Designing a nanobody against a HEPN domain protein

A tryptophan on one of the target's helices was the most distinctive residue of this site, lying in a greasy patch with two alanines and a leucine. Nearby ran strands and loops rich in charged side chains. The target was a HEPN AbiU2-like domain-containing protein from Burkholderiales, and the binder a 112-residue nanobody. All structures and outcomes here were computed, and none was tested in the lab.

Target sequence: MASFDEVGFLSDDLEGWQTAARELFAGPFEFAGRANEMGMRMRKAFDLNELREEVKWAIAGFVRALGAFQGGILMASRGALPEARALARLCTESVIVTAGLAKVEGTLERLREDDAAHDLGVCNRVLELNGNDAGDERLEIFRRRKAEIEAQYDRPRSLKLATLAHESDLTLLYELSYRFTSGNGAHATLGAFVRHMREGIDGEPDAYFFGPDTSDMASTLLCANAAAIHLINLAVDSMGLGEFNAERGDLTLHWNILRPDLEAASAAEGLD

Starting nanobody: EVQLVESGGGLVQAGGSLRLSCVASGITYEIYHAAWYRQPPGNERDWVATINGGQMLYADSVKGRFTVSRDNAKNTLYLQMNSLEPEDTATYYCWDQERDIWGQGTLVTVSS

Computed backbone of the complex, before any changes:
């Protein structure tokens, strides 16, 4: 069995540490387990025969959000907090897109137009980098896609996630996610890199931290669990899973009891 | 030039207590992320306890009997071991997780 020293977070030898971490943060991990179990049953309960097209796409978004949530919890339980925060953000973004598909008329076409805007940008860059060579047969797939897009749209428009969050009544969830990415979140910034550096006597780095960590655990679990409860509420309120309403009510009570303590613990993390 | 030196090991009867110390020399900073490991005779190292900022985590086999703590003024990590059992017999190592530095180890022998 390869040790953490040899293979890092790919090691199987973190089981004791994970058990201890789950006990130390039992509240948010218990909530995550409950939300996850409900989400797993919900994914099997959608009735595809009676749903609008946009809601059928929203079900795919639900499944993607659930997987990102699970990935975030798995990485948090291993103390891989930057990775867990990246997956929590992906979960939040998936919830926002899913909410738009379920609740905001025209979202599917806006998302198709957004895809076209991205594809057109890619096609233009590839063709430009290759001198717009009309004789190069390898470029034909890009020329064809560009022509298809230009036949459909004068100028395809991108869709900003913040706009969709506002239209879906998820602005606060979006802002919570943004807060975490401004610090040591998902993006490769110098601010995110600094958490790995340890400064020596002369003010220069003398060590680089790599290992299981609990220092940002409360804020990480806050972000992941907030996304999960919004996903479940969306499924009950807007995706046809009203049969889960009573159980969702119990989960919401649990969240309302947990959240203030978790928010306080998250705030304390910033105090060093 | 940072060194970790464990001390406090020795022979003790079952049910007894020992306090291990891990002193960081050549440094002027606090130990924030550190751990205790132990290596029983003829076996691999096992995780015992971690101090991670203000959080303390313990392996199931020692929970309730061992306590990890830190004295910032002395750059010293402690492992208080109570209700010792023969299966606690091992060489105990401290590990500065932030700098990936191990101490030399201190032997604890628990007689029945």
């Amino acid at each position: 069995m390869a040790s953490f020293d040899e293979v890092g977070f790919l090691s199987d030898d973190l089981e004791g540490w994970q058990t201890a971490a789950r006990e130390l943060f039992a509240g948010p991990f218990e909530f995550a387990g409950r939300a996850n179990e409900m989400g797993m049953r919900m994914r099997k309960a959608f009735d595809l025969n009676e749903l609008r097209e946009e809601v059928k796409w929203a079900i795919a978004g639900f499944v993607r959000a659930l997987g990102a949530f699970q990935g975030g919890i798995l990485m948090a339980s291993r103390g891989a907090l930057p990775e867990a925060r990246a997956l929590a953000r992906l979960c939040t973004e998936s919830v926002i897109v899913t909410a738009g598909l379920a609740k905001v008329e025209g979202t599917l076409e806006r998302l198709r137009e957004d895809d076209a805007a991205h594809d057109l940008g890619v096609c233009n860059r590839v063709l430009e980098l290759n001198g717009n060579d009309a004789g190069d047969e390898r470029l034909e797939i890009f020329r064809r896609r560009k022509a298809e897009i230009e036949a459909q749209y004068d100028r395809p428009r991108s869709l900003k996630l913040a706009t969709l969050a506002h239209e879906s009544d998820l602005t606060l969830l979006y802002e919570l996610s943004y807060r975490f990415t401004s610090g040591n979140g998902a993006h490769a910034t110098l601010g995110a890199f600094v958490r790995h550096m340890r400064e020596g006597i002369d003010g220069e780095p003398d060590a680089y931290f790599f290992g299981p960590d609990t220092s940002d655990m409360a804020s990480t679990l806050l972000c992941a669990n907030a996304a999960a409860i919004h996903l479940i509420n969306l499924a009950v309120d807007s995706m046809g899973l009203g049969e889960f309403n009573a159980e969702r009510g119990d989960l919401t009570l649990h969240w309302n009891i947990l959240r203030p303590d978790l928010e306080a613990a998250s705030a304390a993390e910033g105090l060093d | 030039e940072v060194q970790l030196v464990e001390s406090g090991g020795g022979l003790v009867q079952a049910g007894g207590s020992l306090r291990l110390s891990c002193v960081a020399s050549g440094i002027t900073y606090e130990i924030y992320h550190a751990a205790w490991y132990r290596q029983p005779p003829g076996n691999e190292r096992d995780w015992v306890a971690t101090i991670n900022g203000g959080q303390m985590l313990y392996a199931d086999s020692v929970k309730g009997r061992f306590t990890v703590s830190r004295d910032n003024a002395k750059n010293t990590l402690y492992l208080q071991m109570n209700s010792l059992e023969p299966e606690d017999t091992a060489t105990y190592y401290c590990w500065d997780q932030e700098r990936d530095i191990w101490g030399q180890g201190t032997l604890v022998t628990v007689s029945s």

Residues were numbered sequentially along each chain, without an antibody numbering scheme. At the start, the binder's framework Trp47 and CDR2 Leu57 lay against the target's Trp17 and Ala20, while CDR3 formed salt bridges to the target's Arg198 and Asp206. Each mutant was compared with the parent sequence, meaning the best design up to that point.

1. Leu57Ser in CDR2, paired with Glu98Tyr in CDR3, was predicted to bind more weakly. Leu57 had covered the target's Trp17, Ala20, Ala21 and Leu24, and Glu98 had formed a salt bridge with the target's Arg198. Serine is too small and polar to cover that patch, and tyrosine lacks the charge, so either loss could have mattered. The mutant had no reliable placement on the target and was dropped.

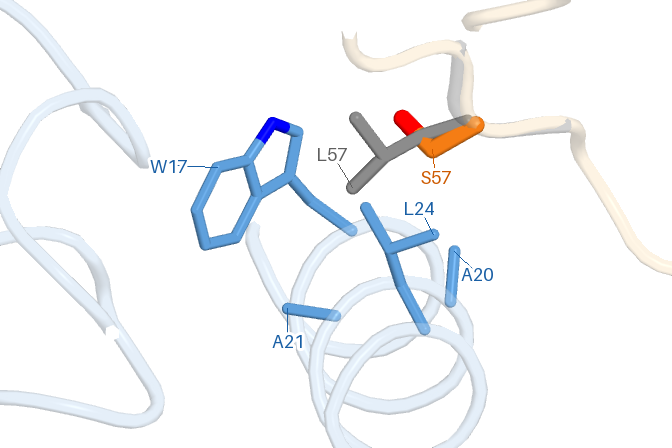
Leu57Ser overlaid on the parent's pose by the target's Trp17, Ala20, Ala21 and Leu24, with the old side chain gray, the new one orange and target residues blue. Throughout, dashed lines are the polar contacts of just the one model drawn; only those that persist from model to model count as bonds in the text.

2. Thr50Ile and Leu57Phe, both in CDR2, ranked lower. Thr50 had only grazed the target's Trp17, while Leu57 had sat against it. Both replacements were hydrophobic but larger, and they may have crowded the helix. With no trustworthy pose to inspect, that remained a guess.

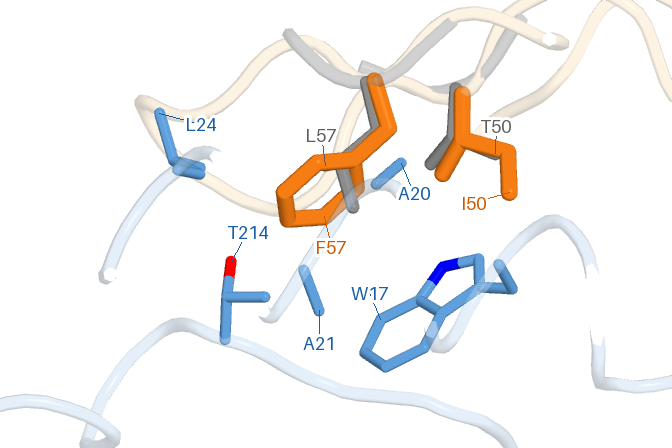
Thr50Ile and Leu57Phe overlaid on the parent's pose, near the target's Trp17, Ala20, Ala21 and Leu24.

3. With His33Arg in CDR1 and Glu98Leu in CDR3, the modelled interface deteriorated. His33 had rested on the target's Phe209. The mutant traded that compact ring for a long, positive side chain and also removed the acid that paired with the target's Arg198. Its position on the target was uncertain, and the starting design remained the parent.

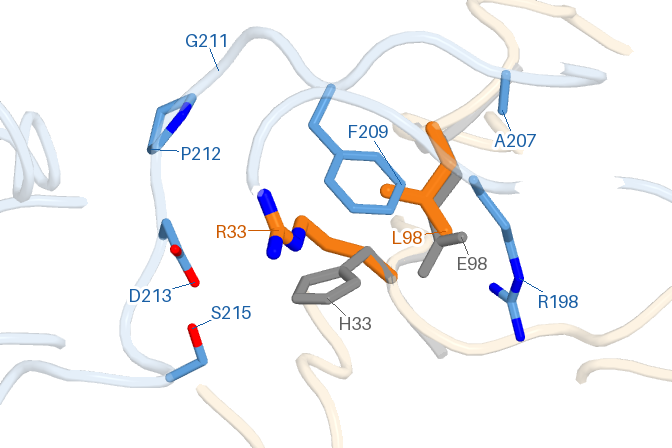
His33Arg and Glu98Leu, with the target's Arg198, Phe209 and Asp213.

4. Gly54Arg and Gln55Asn in CDR2 were predicted to boost binding. Gly54 had made no consistent contact, whereas arginine just reached the target's Ala268 and Asp272, in an acidic stretch that plausibly welcomed a positive charge. The shorter Asn55 kept glutamine's contact with the target's Leu24, added Phe25 and hydrogen-bonded to Thr214. The binder's Asn52 also gained hydrogen bonds to that threonine. Both mutations were carried forward, though their separate shares were unknown.

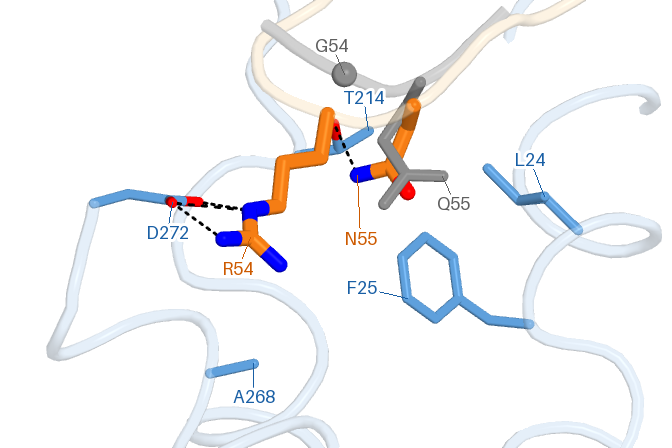
Gly54Arg and Gln55Asn, with the target's Leu24, Phe25, Thr214, Ala268 and Asp272.

5. Leu57Ser with Tyr58Phe ranked far below the new parent. In that parent, CDR2's Leu57 touched the target's Thr214 as well as the helical patch, while Tyr58 merely brushed the target's Ala20. No dependable pose emerged. Shrinking the leucine looked more damaging than removing a peripheral hydroxyl, but the two were not tested apart.

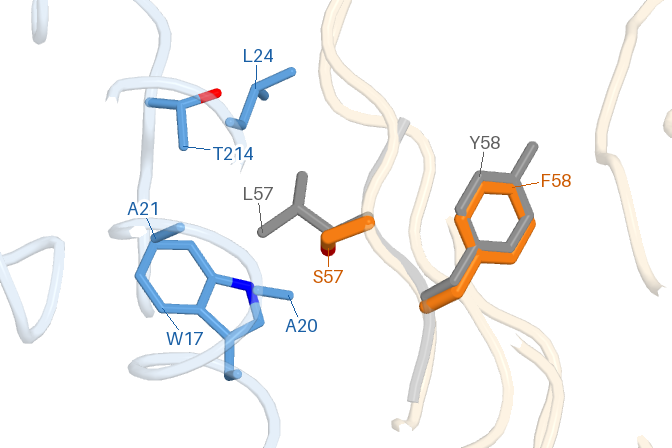
Leu57Ser and Tyr58Phe overlaid on the parent's pose, beside the target's Trp17, Ala20, Ala21, Leu24 and Thr214.

6. The CDR2 pair Asn52Tyr and Tyr58Trp was expected to hurt badly. Asn52 had nestled against the target's Asp213 and Thr214, hydrogen-bonding to Thr214 and the backbone of Pro212. A tyrosine ring probably could not reproduce those short-range bonds, and tryptophan added bulk near the target's Ala20. The mutant could not be placed with confidence and was set aside.

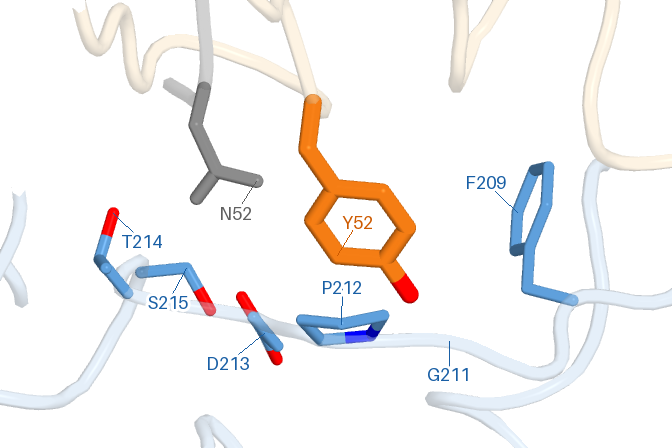
Asn52Tyr, with the target's loop around Pro212, Asp213 and Thr214.

7. Leu57Met combined with Glu98Arg was predicted to bind much more weakly. Methionine kept the greasy character of the binder's Leu57 but lost its branched shape. Arginine reversed the charge facing the target's Arg198, likely turning a salt bridge into repulsion. Without a settled pose, neither explanation could be confirmed.

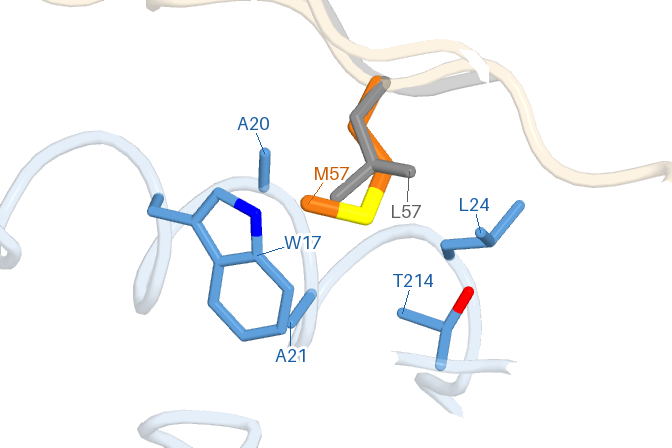
Leu57Met, with the target's Trp17, Ala20, Ala21, Leu24 and Thr214.

8. The modelled interface improved with Asn52Asp and Gly53Arg in CDR2. Aspartate, similar to asparagine in shape, kept hydrogen bonds to the target's Thr214, although it lost the one to Pro212 and sat near the like-charged Asp213. Where Gly53 had made no lasting contact, arginine lightly touched the target's Ser215 and Asp272. The binder's Arg54 now lay against the target's Glu269, while Asn55 left Phe25. Extra positive charge near the target's acidic end may have outweighed the costs. This mutant became the parent.

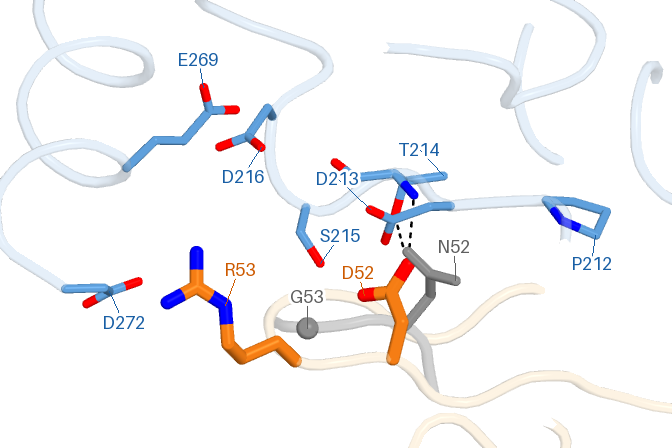
Asn52Asp and Gly53Arg, with the target's Asp213, Thr214, Ser215, Glu269 and Asp272.

9. Thr28Gly in CDR1 and Arg99Thr in CDR3 were predicted to diminish binding. Position 28 only skimmed the target's Ile201, before and after. Thr99 still touched the target's Ala207 but could not keep arginine's salt bridge with Asp206, the most obvious loss. A new bridge between the binder's Asp96 and the target's Arg198 apparently did not compensate, and the parent was kept.

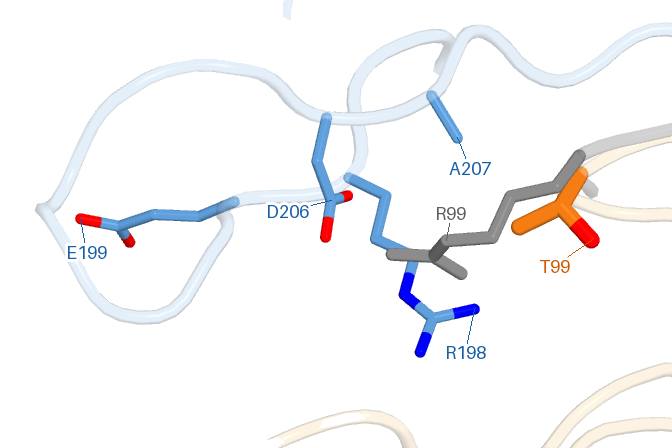
Arg99Thr, with the target's Arg198, Glu199, Asp206 and Ala207.

10. Tyr29Ser in CDR1, together with Asp100Gly in CDR3, was predicted to bind more tightly. Tyr29 had hardly reached the target's Glu199, but serine hydrogen-bonded to the target's Asp206 through both side chain and backbone. Its neighbor Thr28 gained bonds to the target's Asp206 and the backbone of Ile201, suggesting that the smaller residue let CDR1 settle closer. Gly100 meanwhile removed a negative charge from beside the target's Asp5. Either change could have helped, and both entered the parent sequence.

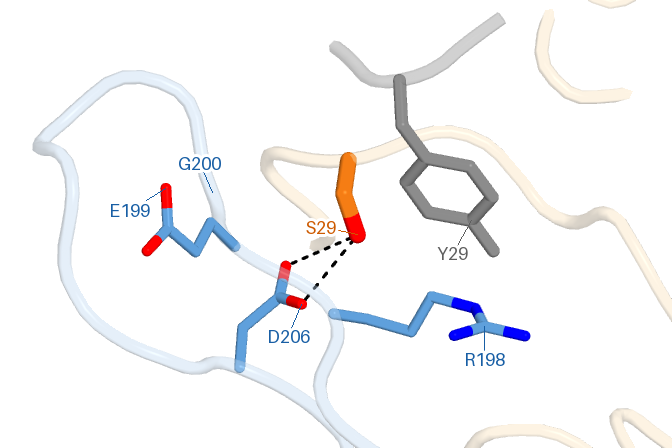
Tyr29Ser, with the target's Arg198, Glu199, Gly200 and Asp206.

11. Arg53Phe and Leu57Tyr in CDR2 ranked much lower. Phe53 made a backbone hydrogen bond to the target's Ser215, which arginine had rested against, and removed a like charge near Arg198. Tyr57 still lay on the target's Trp17, Ala20 and Thr214, exchanging Ala21 for Leu24. These modest shifts did not explain so large a drop, and the mutant was discarded.

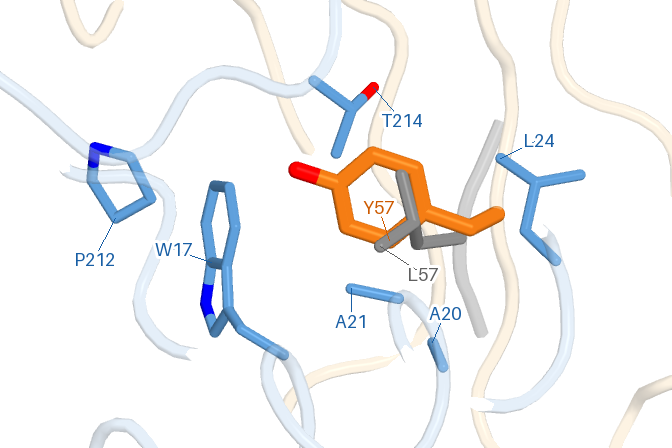
Leu57Tyr, with the target's Trp17, Ala20, Ala21, Leu24 and Thr214.

12. Ser29Asn and Tyr32Leu in CDR1 left predicted binding about the same. Asn29 gave up serine's bonds to the target's Asp206 for one to the backbone of Glu199, and Leu32 lay against the target's Arg198 as tyrosine had. The binder's Thr28 lost its backbone bonds, while Glu30 and Gln97 each gained a hydrogen bond. The trades seemed to cancel, so the parent stayed.

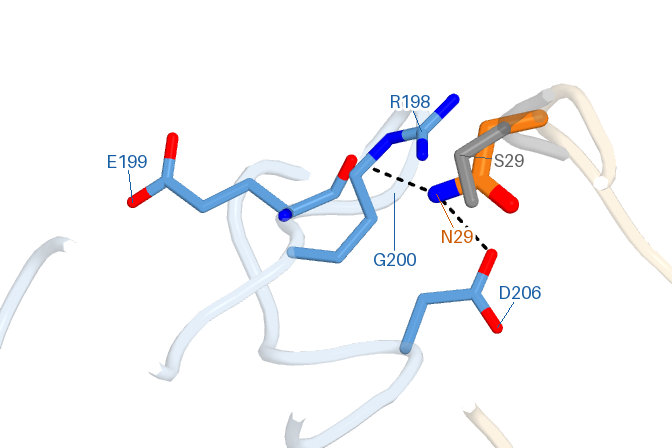
Ser29Asn, with the target's Arg198, Glu199, Gly200 and Asp206.

13. With Thr28Ile and His33Lys in CDR1, the modelled interface deteriorated sharply. Isoleucine lacks threonine's hydroxyl, and position 28 lost all its hydrogen bonds to the target's Ile201 and Asp206. Lys33 stayed on the target's Phe209 and replaced histidine's hydrogen bond to Asp213 with a salt bridge. Farther away, the binder's Arg54 lost its packing on the target's Ser215 and Glu269. The scattered losses may have outweighed the new charge pair, and neither mutation was kept.

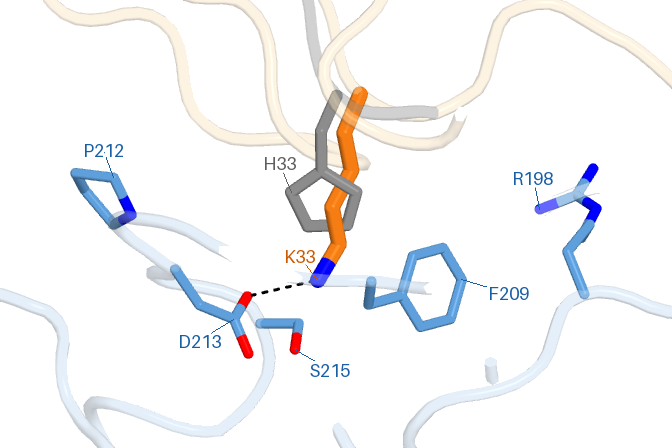
His33Lys, with the target's Arg198, Phe209 and Asp213.

14. Asp52Thr and Leu57Tyr in CDR2 were expected to hurt binding severely. Asp52 had hydrogen-bonded to the target's Thr214, and Leu57 had bridged that residue and the Trp17 helix. A branched threonine and a larger ring may have disturbed both contacts, but no credible pose was available to show it.

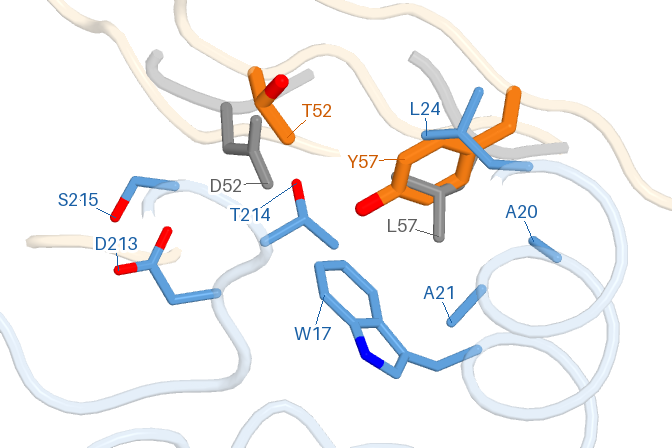
Asp52Thr and Leu57Tyr, with the target's Trp17, Ala20, Ala21, Asp213 and Thr214.

The best design was mutant 10, carrying Tyr29Ser, Asn52Asp, Gly53Arg, Gly54Arg, Gln55Asn and Asp100Gly. It ranked far above the start, although its interface was predicted with only moderate confidence.

Final nanobody: EVQLVESGGGLVQAGGSLRLSCVASGITSEIYHAAWYRQPPGNERDWVATIDRRNMLYADSVKGRFTVSRDNAKNTLYLQMNSLEPEDTATYYCWDQERGIWGQGTLVTVSS

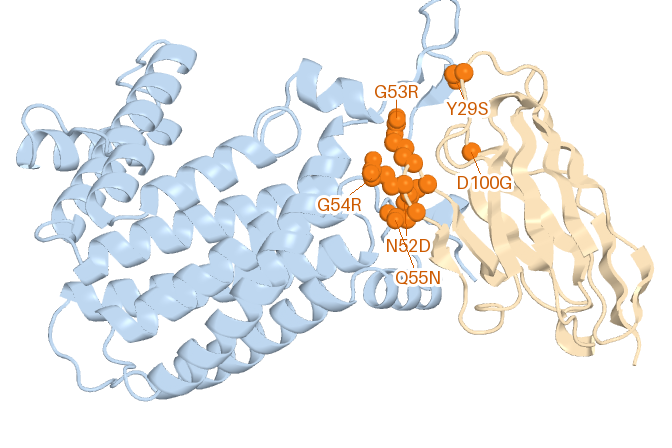
The final complex, with the target pale blue, the binder pale orange and the side chains that differ from the start shown as orange spheres.

Because mutations always came in pairs, the lessons for single positions were inferences. The predictions favored hydrophobic cover for the target's Trp17 helix, supplied by the binder's Trp47 and Leu57. Every mutant that replaced that leucine ranked lower. They also favored short, polar side chains at binder positions 52 and 55 for the target's Thr214, and arginines at 53 and 54 toward its acidic end, where Arg54 finally formed a salt bridge with Asp272.

Across the site, the preferred design used the binder's Glu98 against the target's Arg198, Arg99 against Asp206, and His33 against Phe209. Thr28 and a small polar residue at 29 added hydrogen bonds nearby, with serine and asparagine both workable at 29 in the combinations tried. The predictions argued against mutants that broke the two CDR3 salt bridges, put aromatic rings at 52 or 57, or stripped the hydroxyl from 28, and more tentatively against an acid at 100 facing the target's Asp5.